Side-chain requirements for a minibinder against a Pseudomonas S24 family peptidase

This site on a Pseudomonas S24 family peptidase poses a mixed chemical problem. A binder must satisfy the backbone hydrogen bonds of an exposed strand edge, cover the nonpolar surface beside it, and accommodate both acidic and basic groups at the rim. The structures and binding effects described here are inferred by computation, not observed in experiments.

Target sequence: MLALNPFADAEDLQATSIDEILRLREPSVYLVRISGDSMQGAGIFDEDLVIVDRAKDARHGDIVIAAVNGEPVCKRLHMRHDQLALLPENSLYPKRYIMEGDEFMIWGVVIHSIRSHGVA

Starting binder, 89 residues: SKNYLFPNSMIVYLPVGGKLIPVYMPSEPKSEEQAEALVSFLVEAFRKIDPAVAEKLIAIYEEYKKKGLSLAKLKRNVVRLFSEWIQSQ

Modelled complex:
Amino acid sequence: MLALNPFADAEDLQATSIDEILRLREPSVYLVRISGDSMQGAGIFDEDLVIVDRAKDARHGDIVIAAVNGEPVCKRLHMRHDQLALLPENSLYPKRYIMEGDEFMIWGVVIHSIRSHGVA
Amino acid sequence: SKNYLFPNSMIVYLPVGGKLIPVYMPSEPKSEEQAEALVSFLVEAFRKIDPAVAEKLIAIYEEYKKKGLSLAKLKRNVVRLFSEWIQSQ
Repeated sequence: MLALNPFADAEDLQATSIDEILRLREPSVYLVRISGDSMQGAGIFDEDLVIVDRAKDARHGDIVIAAVNGEPVCKRLHMRHDQLALLPENSLYPKRYIMEGDEFMIWGVVIHSIRSHGVA
Repeated sequence: SKNYLFPNSMIVYLPVGGKLIPVYMPSEPKSEEQAEALVSFLVEAFRKIDPAVAEKLIAIYEEYKKKGLSLAKLKRNVVRLFSEWIQSQ
């Protein structure tokens, strides 16, 4: 028997649209415009758009959009050794440990960021 | 940011009917004037997104005014409502 044609579905060779790459058509996905510079070390800057999936379960090392005691934030999630913390990607900002009594609510997991250069 | 009413705000863009509706989430308490503008804007946005949330926002603002709550408490209650809503979607 001849080997399977690696291009048996030629439609797989068509250019993938940016909507598909960014998952913008999925109903759980929404956009957030970032304010501030605490995530620069992860390549996320002030005024960037991030694409957020509210249905994805957040795991250790994910970047999340969340609220802590009424404060909306974008940070890296640390969930190890029974510790829960939100880590900046900028040494000028402190880590935020989530303690018993804190109101901590994750809005979703950041899956992409988009940065505009020189466009209003 | 260039938005003078909500400078330095995280903005959540929610898709409704093929349009993105902005929802402004300021990072810290501002003046009472900015708090009123924020709640008014959120009420109008949620009338398009989910009218039950708009009614809850009005109730939160009325309690804030009636009981003389702090701006920080108002913001916390507004953000809690949004957090509960986004997680339920």

The binder's first strand pairs with target Leu31 and Arg33, while its second strand and third helix lie over target Pro72 and Trp107. Each candidate alters the binder and is compared with the working design, the best one so far.

(1) Changing serine 1 to threonine, tyrosine 13 to leucine, leucine 20 to tyrosine and arginine 76 to tyrosine probably leaves the binder holding the target far less tightly. No reliable bound arrangement emerges. Binder Tyr13 previously rested on target Leu31 and Leu49, and binder Arg76 engaged target Asn69 and Glu103. Losing either side chain could matter, but their effects cannot be separated.

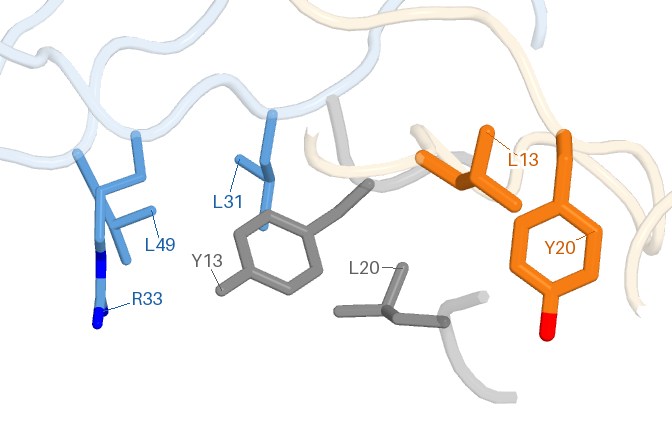
Tyrosine 13 to leucine and leucine 20 to tyrosine, overlaid on the earlier pose near target Leu31, Arg33 and Leu49, with old side chains gray, new ones orange and target residues blue. In every panel, a dashed line is a polar contact in that particular model; only those that persist from model to model count as bonds in the text.

(2) Once methionine 10 is changed to isoleucine, the predicted interaction weakens sharply. From the first strand, methionine reaches target Val32, Ile65, Pro72 and Val73, whereas isoleucine keeps only Pro72. Both are hydrophobic, so the shorter, branched side chain probably lacks the reach to fill this space.

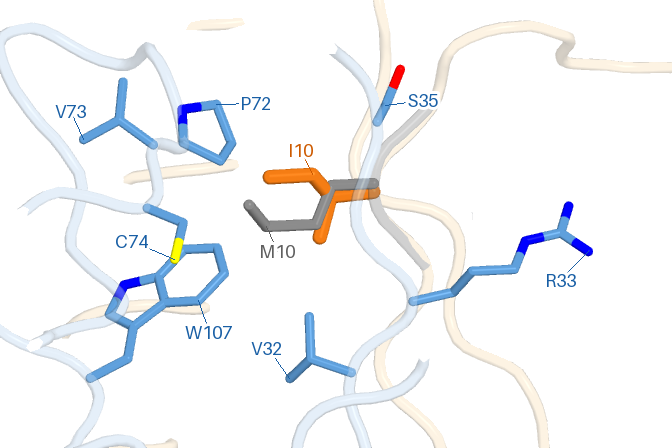
Methionine 10 to isoleucine near target Val32, Pro72 and Val73.

(3) Changing methionine 25 to phenylalanine is expected to improve binding. Both residues sit against target Pro72 and Trp107 from the second strand. With the partners unchanged, the gain plausibly comes from a rigid, flat ring fitting the proline and indole rings better. This candidate becomes the working design.

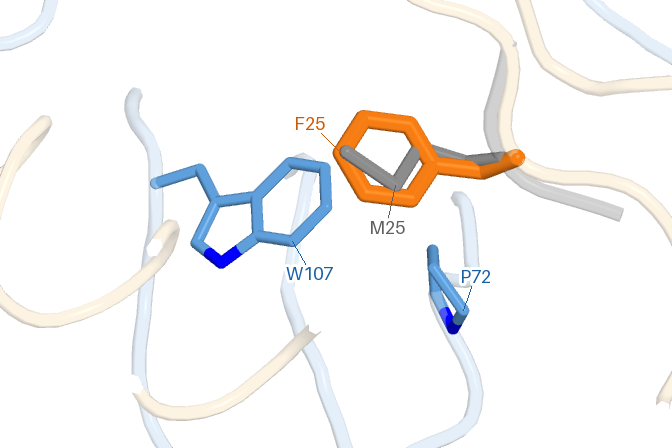
Methionine 25 to phenylalanine beside target Pro72 and Trp107.

(4) With tyrosine 24 changed to arginine, leucine 38 to phenylalanine, proline 51 to leucine and alanine 72 to lysine, the binder likely surpasses the working design. These positions, spread over the second strand and all three helices, make no persistent target contact before or after, so the interface offers no explanation. All four changes are carried forward.

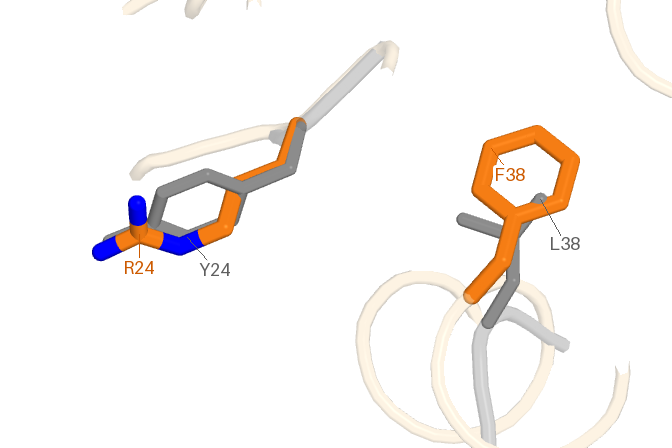
Tyrosine 24 to arginine and leucine 38 to phenylalanine, with no target residue close enough to draw.

(5) With phenylalanine 25 changed to tyrosine, predicted affinity falls steeply. The ring still meets target Pro72 and Trp107, but binder Val79 loses its contact with Pro72. The added hydroxyl may crowd this junction or be poorly solvated there.

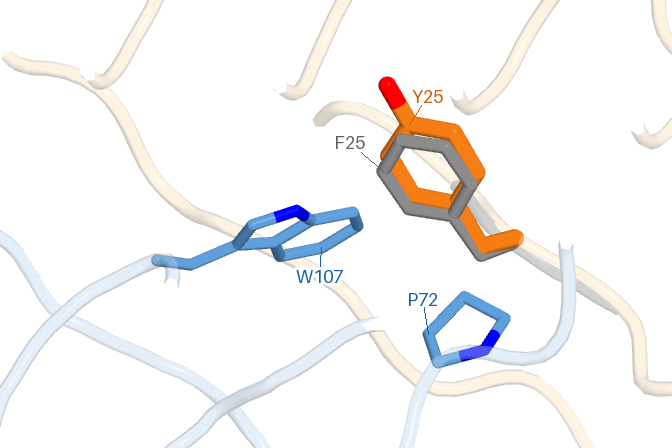
Phenylalanine 25 to tyrosine beside target Pro72 and Trp107.

(6) When proline 7 to alanine, phenylalanine 41 to glutamate, leucine 42 to lysine and leucine 71 to lysine are modelled together, the complex is stabilized. None of these loop and helix positions steadily touches the target in either form, and binder Val12 even loses contact with target Val32. Any benefit is presumably indirect, perhaps through the binder's own fold or surface. This candidate is the new working design.

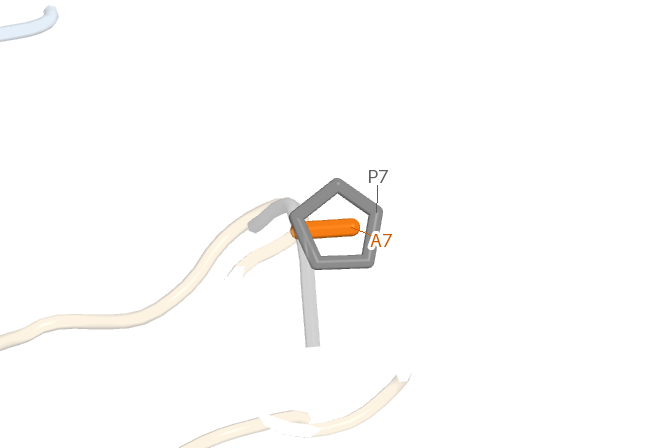
Proline 7 to alanine, with no target residue within drawing range.

(7) Changing isoleucine 11 to methionine, leucine 20 to isoleucine, lysine 75 to glutamate and glutamine 89 to threonine probably loosens binding greatly. Binder Met11 keeps the backbone pairing with target Arg33 but loses the packing against it. At binder position 75, an acid replaces the salt-bridge partner of target Glu71. New hydrogen bonds from binder Thr89 to target Arg54 apparently cannot compensate.

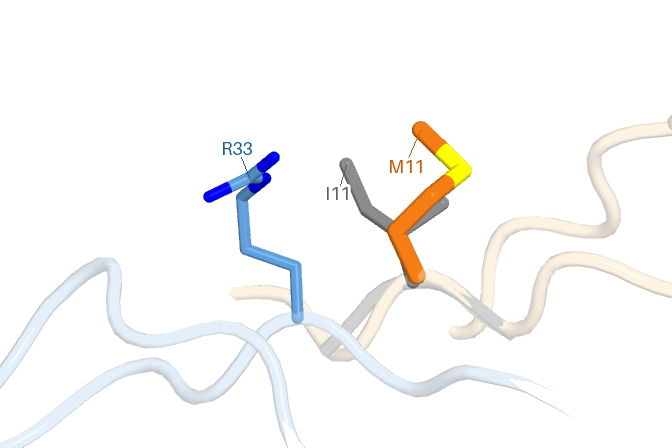
Isoleucine 11 to methionine beside target Arg33.

(8) Once leucine 14 is changed to tyrosine, phenylalanine 25 to asparagine, phenylalanine 82 to methionine and serine 83 to arginine, the computed interaction becomes much weaker. The binder finds no dependable placement. Its Leu14 lay against target Tyr30, and the other three residues all touched target Trp107, so disruption around that indole is a likely cause.

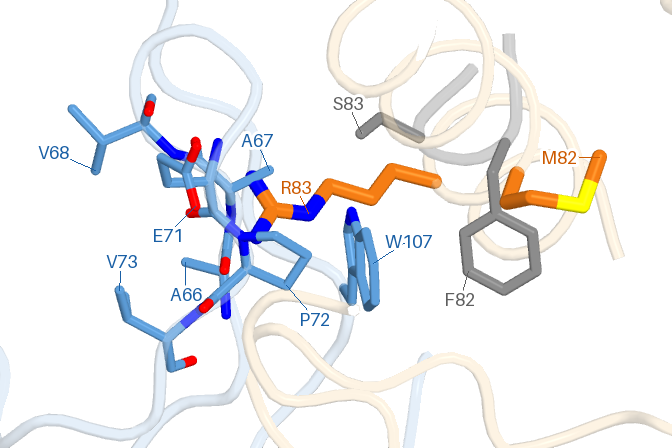
Serine 83 to arginine and phenylalanine 82 to methionine, overlaid on the earlier pose near target Ala67, Pro72 and Trp107.

(9) Changing asparagine 8 to valine, phenylalanine 25 to methionine, lysine 42 to phenylalanine and lysine 72 to alanine is expected to weaken binding. The binder loop at position 8 loses its backbone hydrogen bond to target Ser35. Binder Met25 keeps the same partners, but binder Val79 leaves target Pro72. The result agrees with the earlier preference for phenylalanine without isolating it.

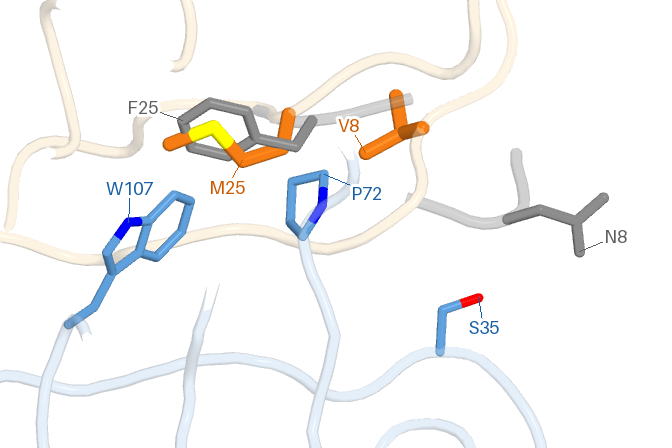
Phenylalanine 25 to methionine and asparagine 8 to valine near target Ser35, Pro72 and Trp107.

(10) With valine 12 changed to alanine, arginine 76 to alanine, valine 79 to glycine and glutamate 84 to methionine, the binder likely falls far below the working design. Its position on the target becomes uncertain. Binder Val12 covered target Tyr30 and Trp107, binder Val79 covered target Gly70 and Pro72, and binder Arg76 paired with target Glu103. Trimming them together presumably removes too much packing and charge complementarity.

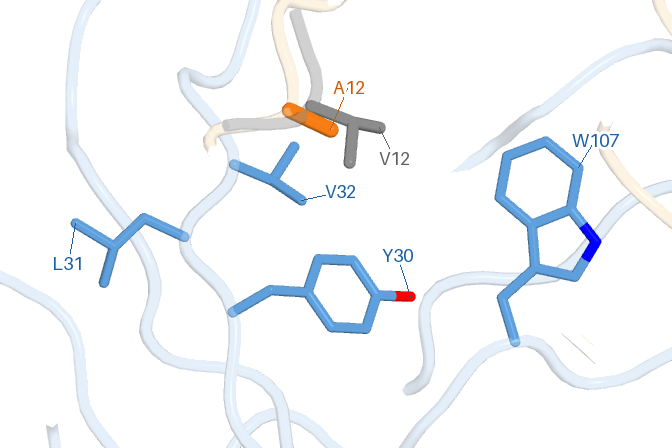
Valine 12 to alanine near target Tyr30, Val32 and Trp107.

(11) With phenylalanine 25 changed to tryptophan, predicted affinity holds roughly steady. The larger ring retains target Pro72 and Trp107, although binder Ser83 no longer packs against the latter. Size alone therefore seems not to explain the tyrosine result, which may reflect where its hydroxyl points. Phe25 stays in the working design.

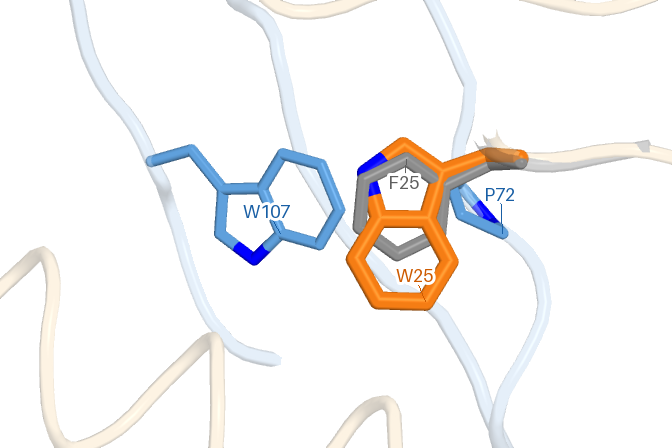
Phenylalanine 25 to tryptophan beside target Pro72 and Trp107.

(12) When serine 83 to lysine is modelled, the complex is severely destabilized, and no credible binding geometry remains. From the third helix, serine fits against target Met105 and Trp107 and hydrogen-bonds to the latter. A long, charged side chain probably cannot occupy so close an approach, which may also account for the arginine in candidate 8.

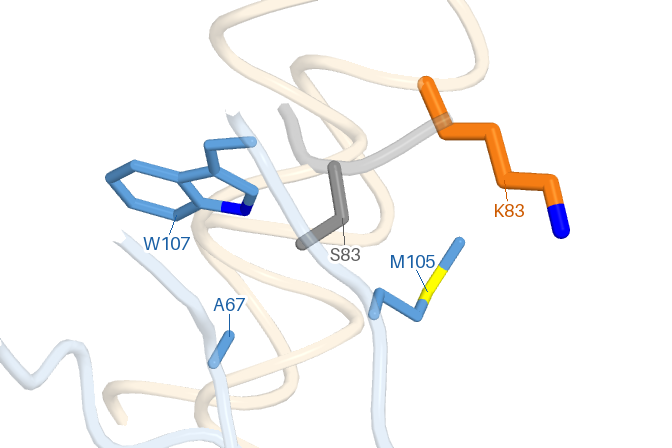
Serine 83 to lysine, overlaid on the earlier pose near target Ala67, Met105 and Trp107.

(13) Changing serine 9 to glutamine, leucine 20 to methionine, isoleucine 86 to alanine and glutamine 87 to tryptophan probably leaves the binder much more weakly attached. Binder Ala86 hydrogen-bonds to target Arg54 through its backbone, but gives up isoleucine's packing against target Tyr30, Arg54 and Trp107. Binder Trp87 loses the hydrogen bond to target Ile106. New contact between binder Met20 and target Leu31 seems insufficient recompense.

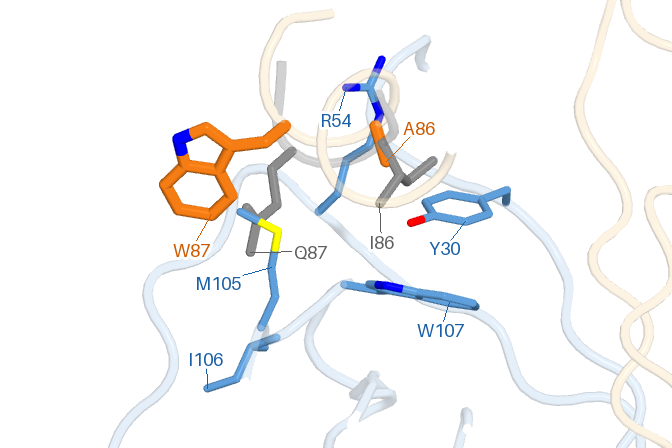
Isoleucine 86 to alanine and glutamine 87 to tryptophan near target Tyr30, Arg54, Met105, Ile106 and Trp107.

(14) Once valine 12 is changed to isoleucine, phenylalanine 25 to leucine, arginine 80 to histidine and glutamate 84 to aspartate, the predicted interaction weakens markedly. Binder Ile12 adds contact with target Val32, and binder Leu25 keeps its partners, though without an aromatic ring. Binder His80 offers target Glu103 a hydrogen bond in place of a salt bridge. The lost ring and the lost charge are both plausible contributors.

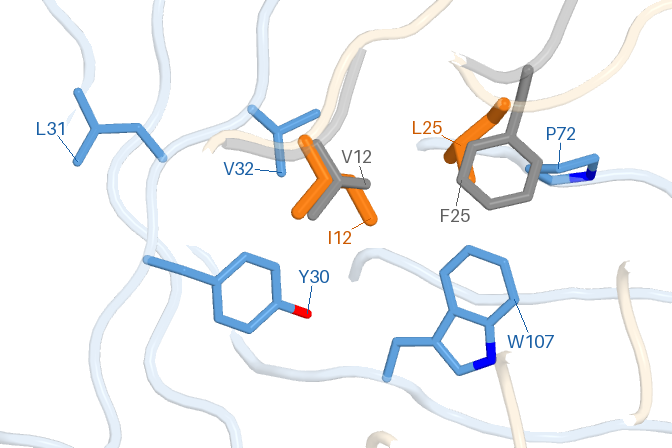
Valine 12 to isoleucine and phenylalanine 25 to leucine near target Tyr30, Val32, Pro72 and Trp107.

(15) Changing glutamine 87 to lysine is expected to leave binding about as it is. Glutamine touches target Met105 and hydrogen-bonds to the backbone of target Ile106, while lysine bonds instead to the backbone of target Arg54. This end of the third helix appears to accept alternative polar contacts. The change is not retained.

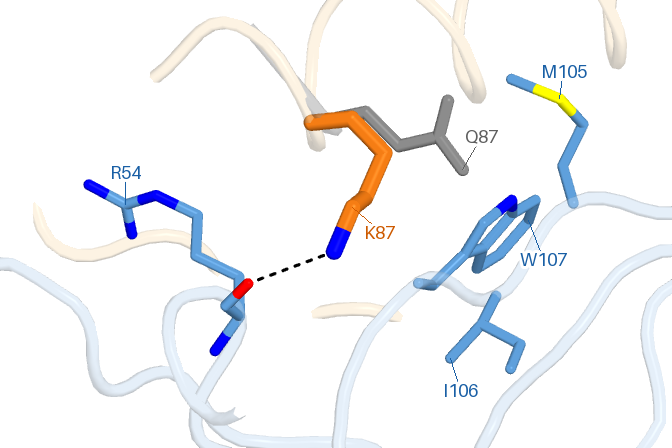
Glutamine 87 to lysine near target Arg54, Met105 and Ile106.

(16) With phenylalanine 25 changed to isoleucine, the binder likely ranks far beneath the working design. Isoleucine touches target Pro72 but no longer reaches target Trp107. Elsewhere, binder Asn8, Val79 and Ile86 lose contacts with target Ser35, Pro72 and Arg54, respectively. A short, branched residue seems unable to span the two rings.

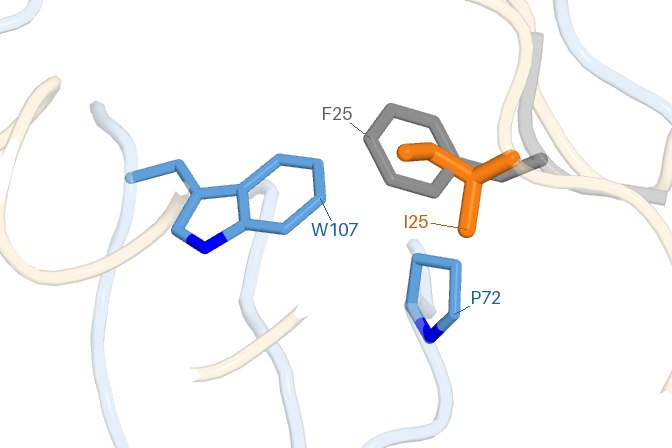
Phenylalanine 25 to isoleucine beside target Pro72 and Trp107.

(17) With serine 9 changed to histidine, leucine 20 to lysine, lysine 75 to valine and phenylalanine 82 to methionine, computed affinity drops substantially. Binder positions 9 and 20 only graze the target before and after. The likelier causes lie in the third helix, where Val75 cannot form the salt bridge to target Glu71 and Met82 fails to maintain contact with target Trp107.

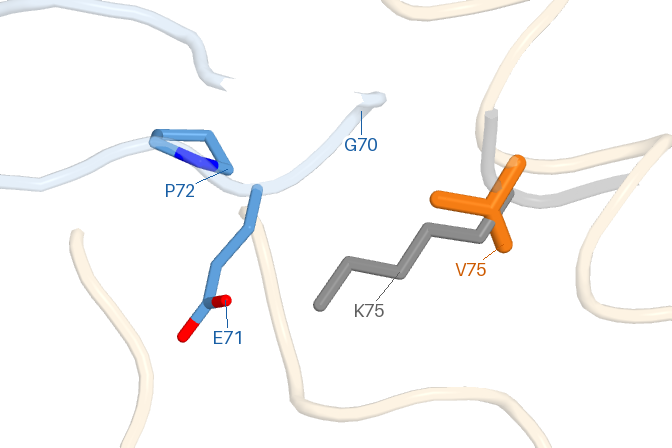
Lysine 75 to valine near target Gly70, Glu71 and Pro72.

(18) When isoleucine 11 to lysine, lysine 75 to methionine, arginine 76 to isoleucine and phenylalanine 82 to methionine are modelled, the complex is strongly destabilized. No bound arrangement can be trusted. The changes remove salt-bridge partners of target Glu71 and Glu103, take a ring from beside target Trp107, and put a positive charge where isoleucine met target Arg33. Any of these could contribute.

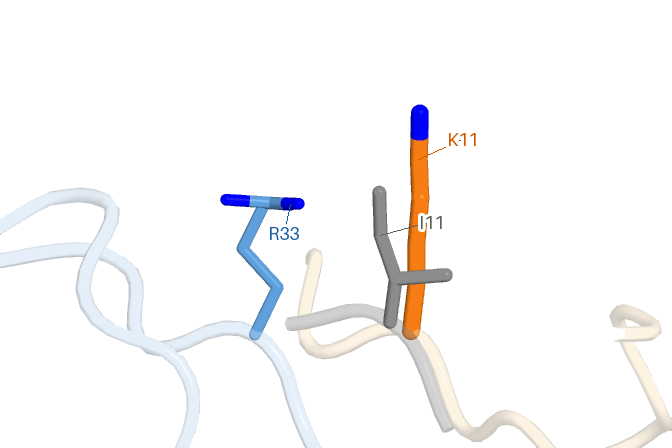
Isoleucine 11 to lysine beside target Arg33.

(19) Changing methionine 10 to isoleucine, glutamate 63 to aspartate, leucine 81 to valine and glutamine 87 to lysine probably leaves binding less tight. Binder Ile10 keeps target Pro72 and Val73 but misses Val32 and Ile65. Binder positions 63 and 81 make no lasting target contact, and lysine 87 alone was tolerated. Position 10 is thus the likeliest cause, although the penalty is milder than in candidate 2.

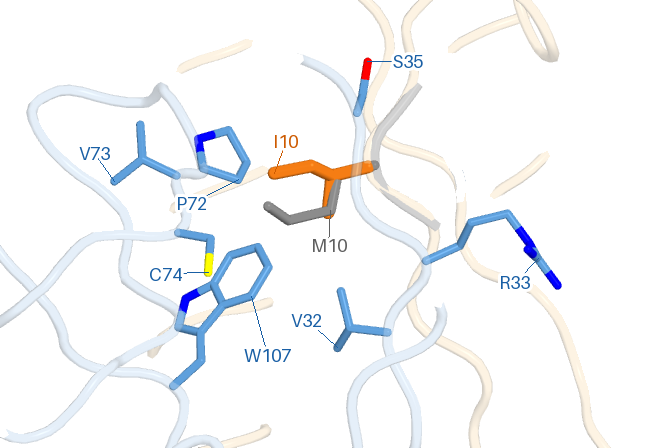
Methionine 10 to isoleucine near target Val32, Pro72, Val73 and Trp107.

The best design overall is candidate 6, which also carries the changes of candidates 3 and 4. It is predicted to bind far better than the start, with a confidently modelled interface.

Final sequence: SKNYLFANSMIVYLPVGGKLIPVRFPSEPKSEEQAEAFVSEKVEAFRKIDLAVAEKLIAIYEEYKKKGLSKKKLKRNVVRLFSEWIQSQ

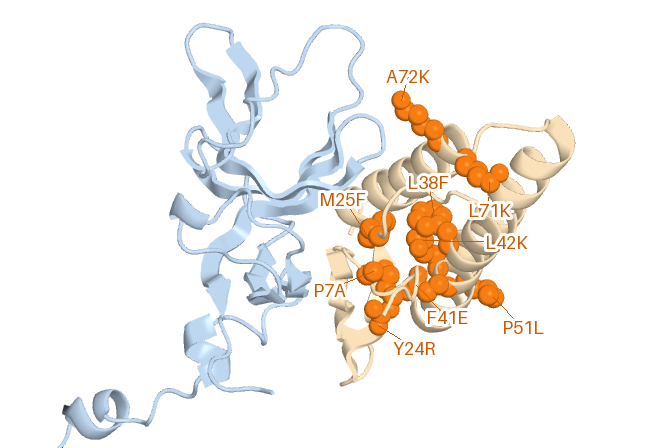
The final complex, with the target pale blue, the binder pale orange and side chains that differ from the start as orange spheres.

The predictions favor a binder that pairs its strand with target Leu31 and Arg33 and closely covers target Pro72 and Trp107. Single changes give the firmest guidance. Binder position 10 prefers methionine's long, unbranched side chain. Position 25 prefers phenylalanine or tryptophan, but not tyrosine or isoleucine. Position 83 suits a small, hydrogen-bonding serine, while position 87 accepts glutamine or lysine.

Grouped changes suggest, less firmly, keeping hydrophobic or aromatic side chains at binder positions 11 to 14, 79, 82 and 86, together with Lys75 facing target Glu71 and Arg76 and Arg80 facing target Glu103. Changes away from the interface can also improve predicted binding, for reasons the contacts do not reveal. The predictions argue against shortening the nonpolar contacts, removing the positive charges opposite the target's glutamates, or forcing a long, charged residue into position 83 beside target Trp107.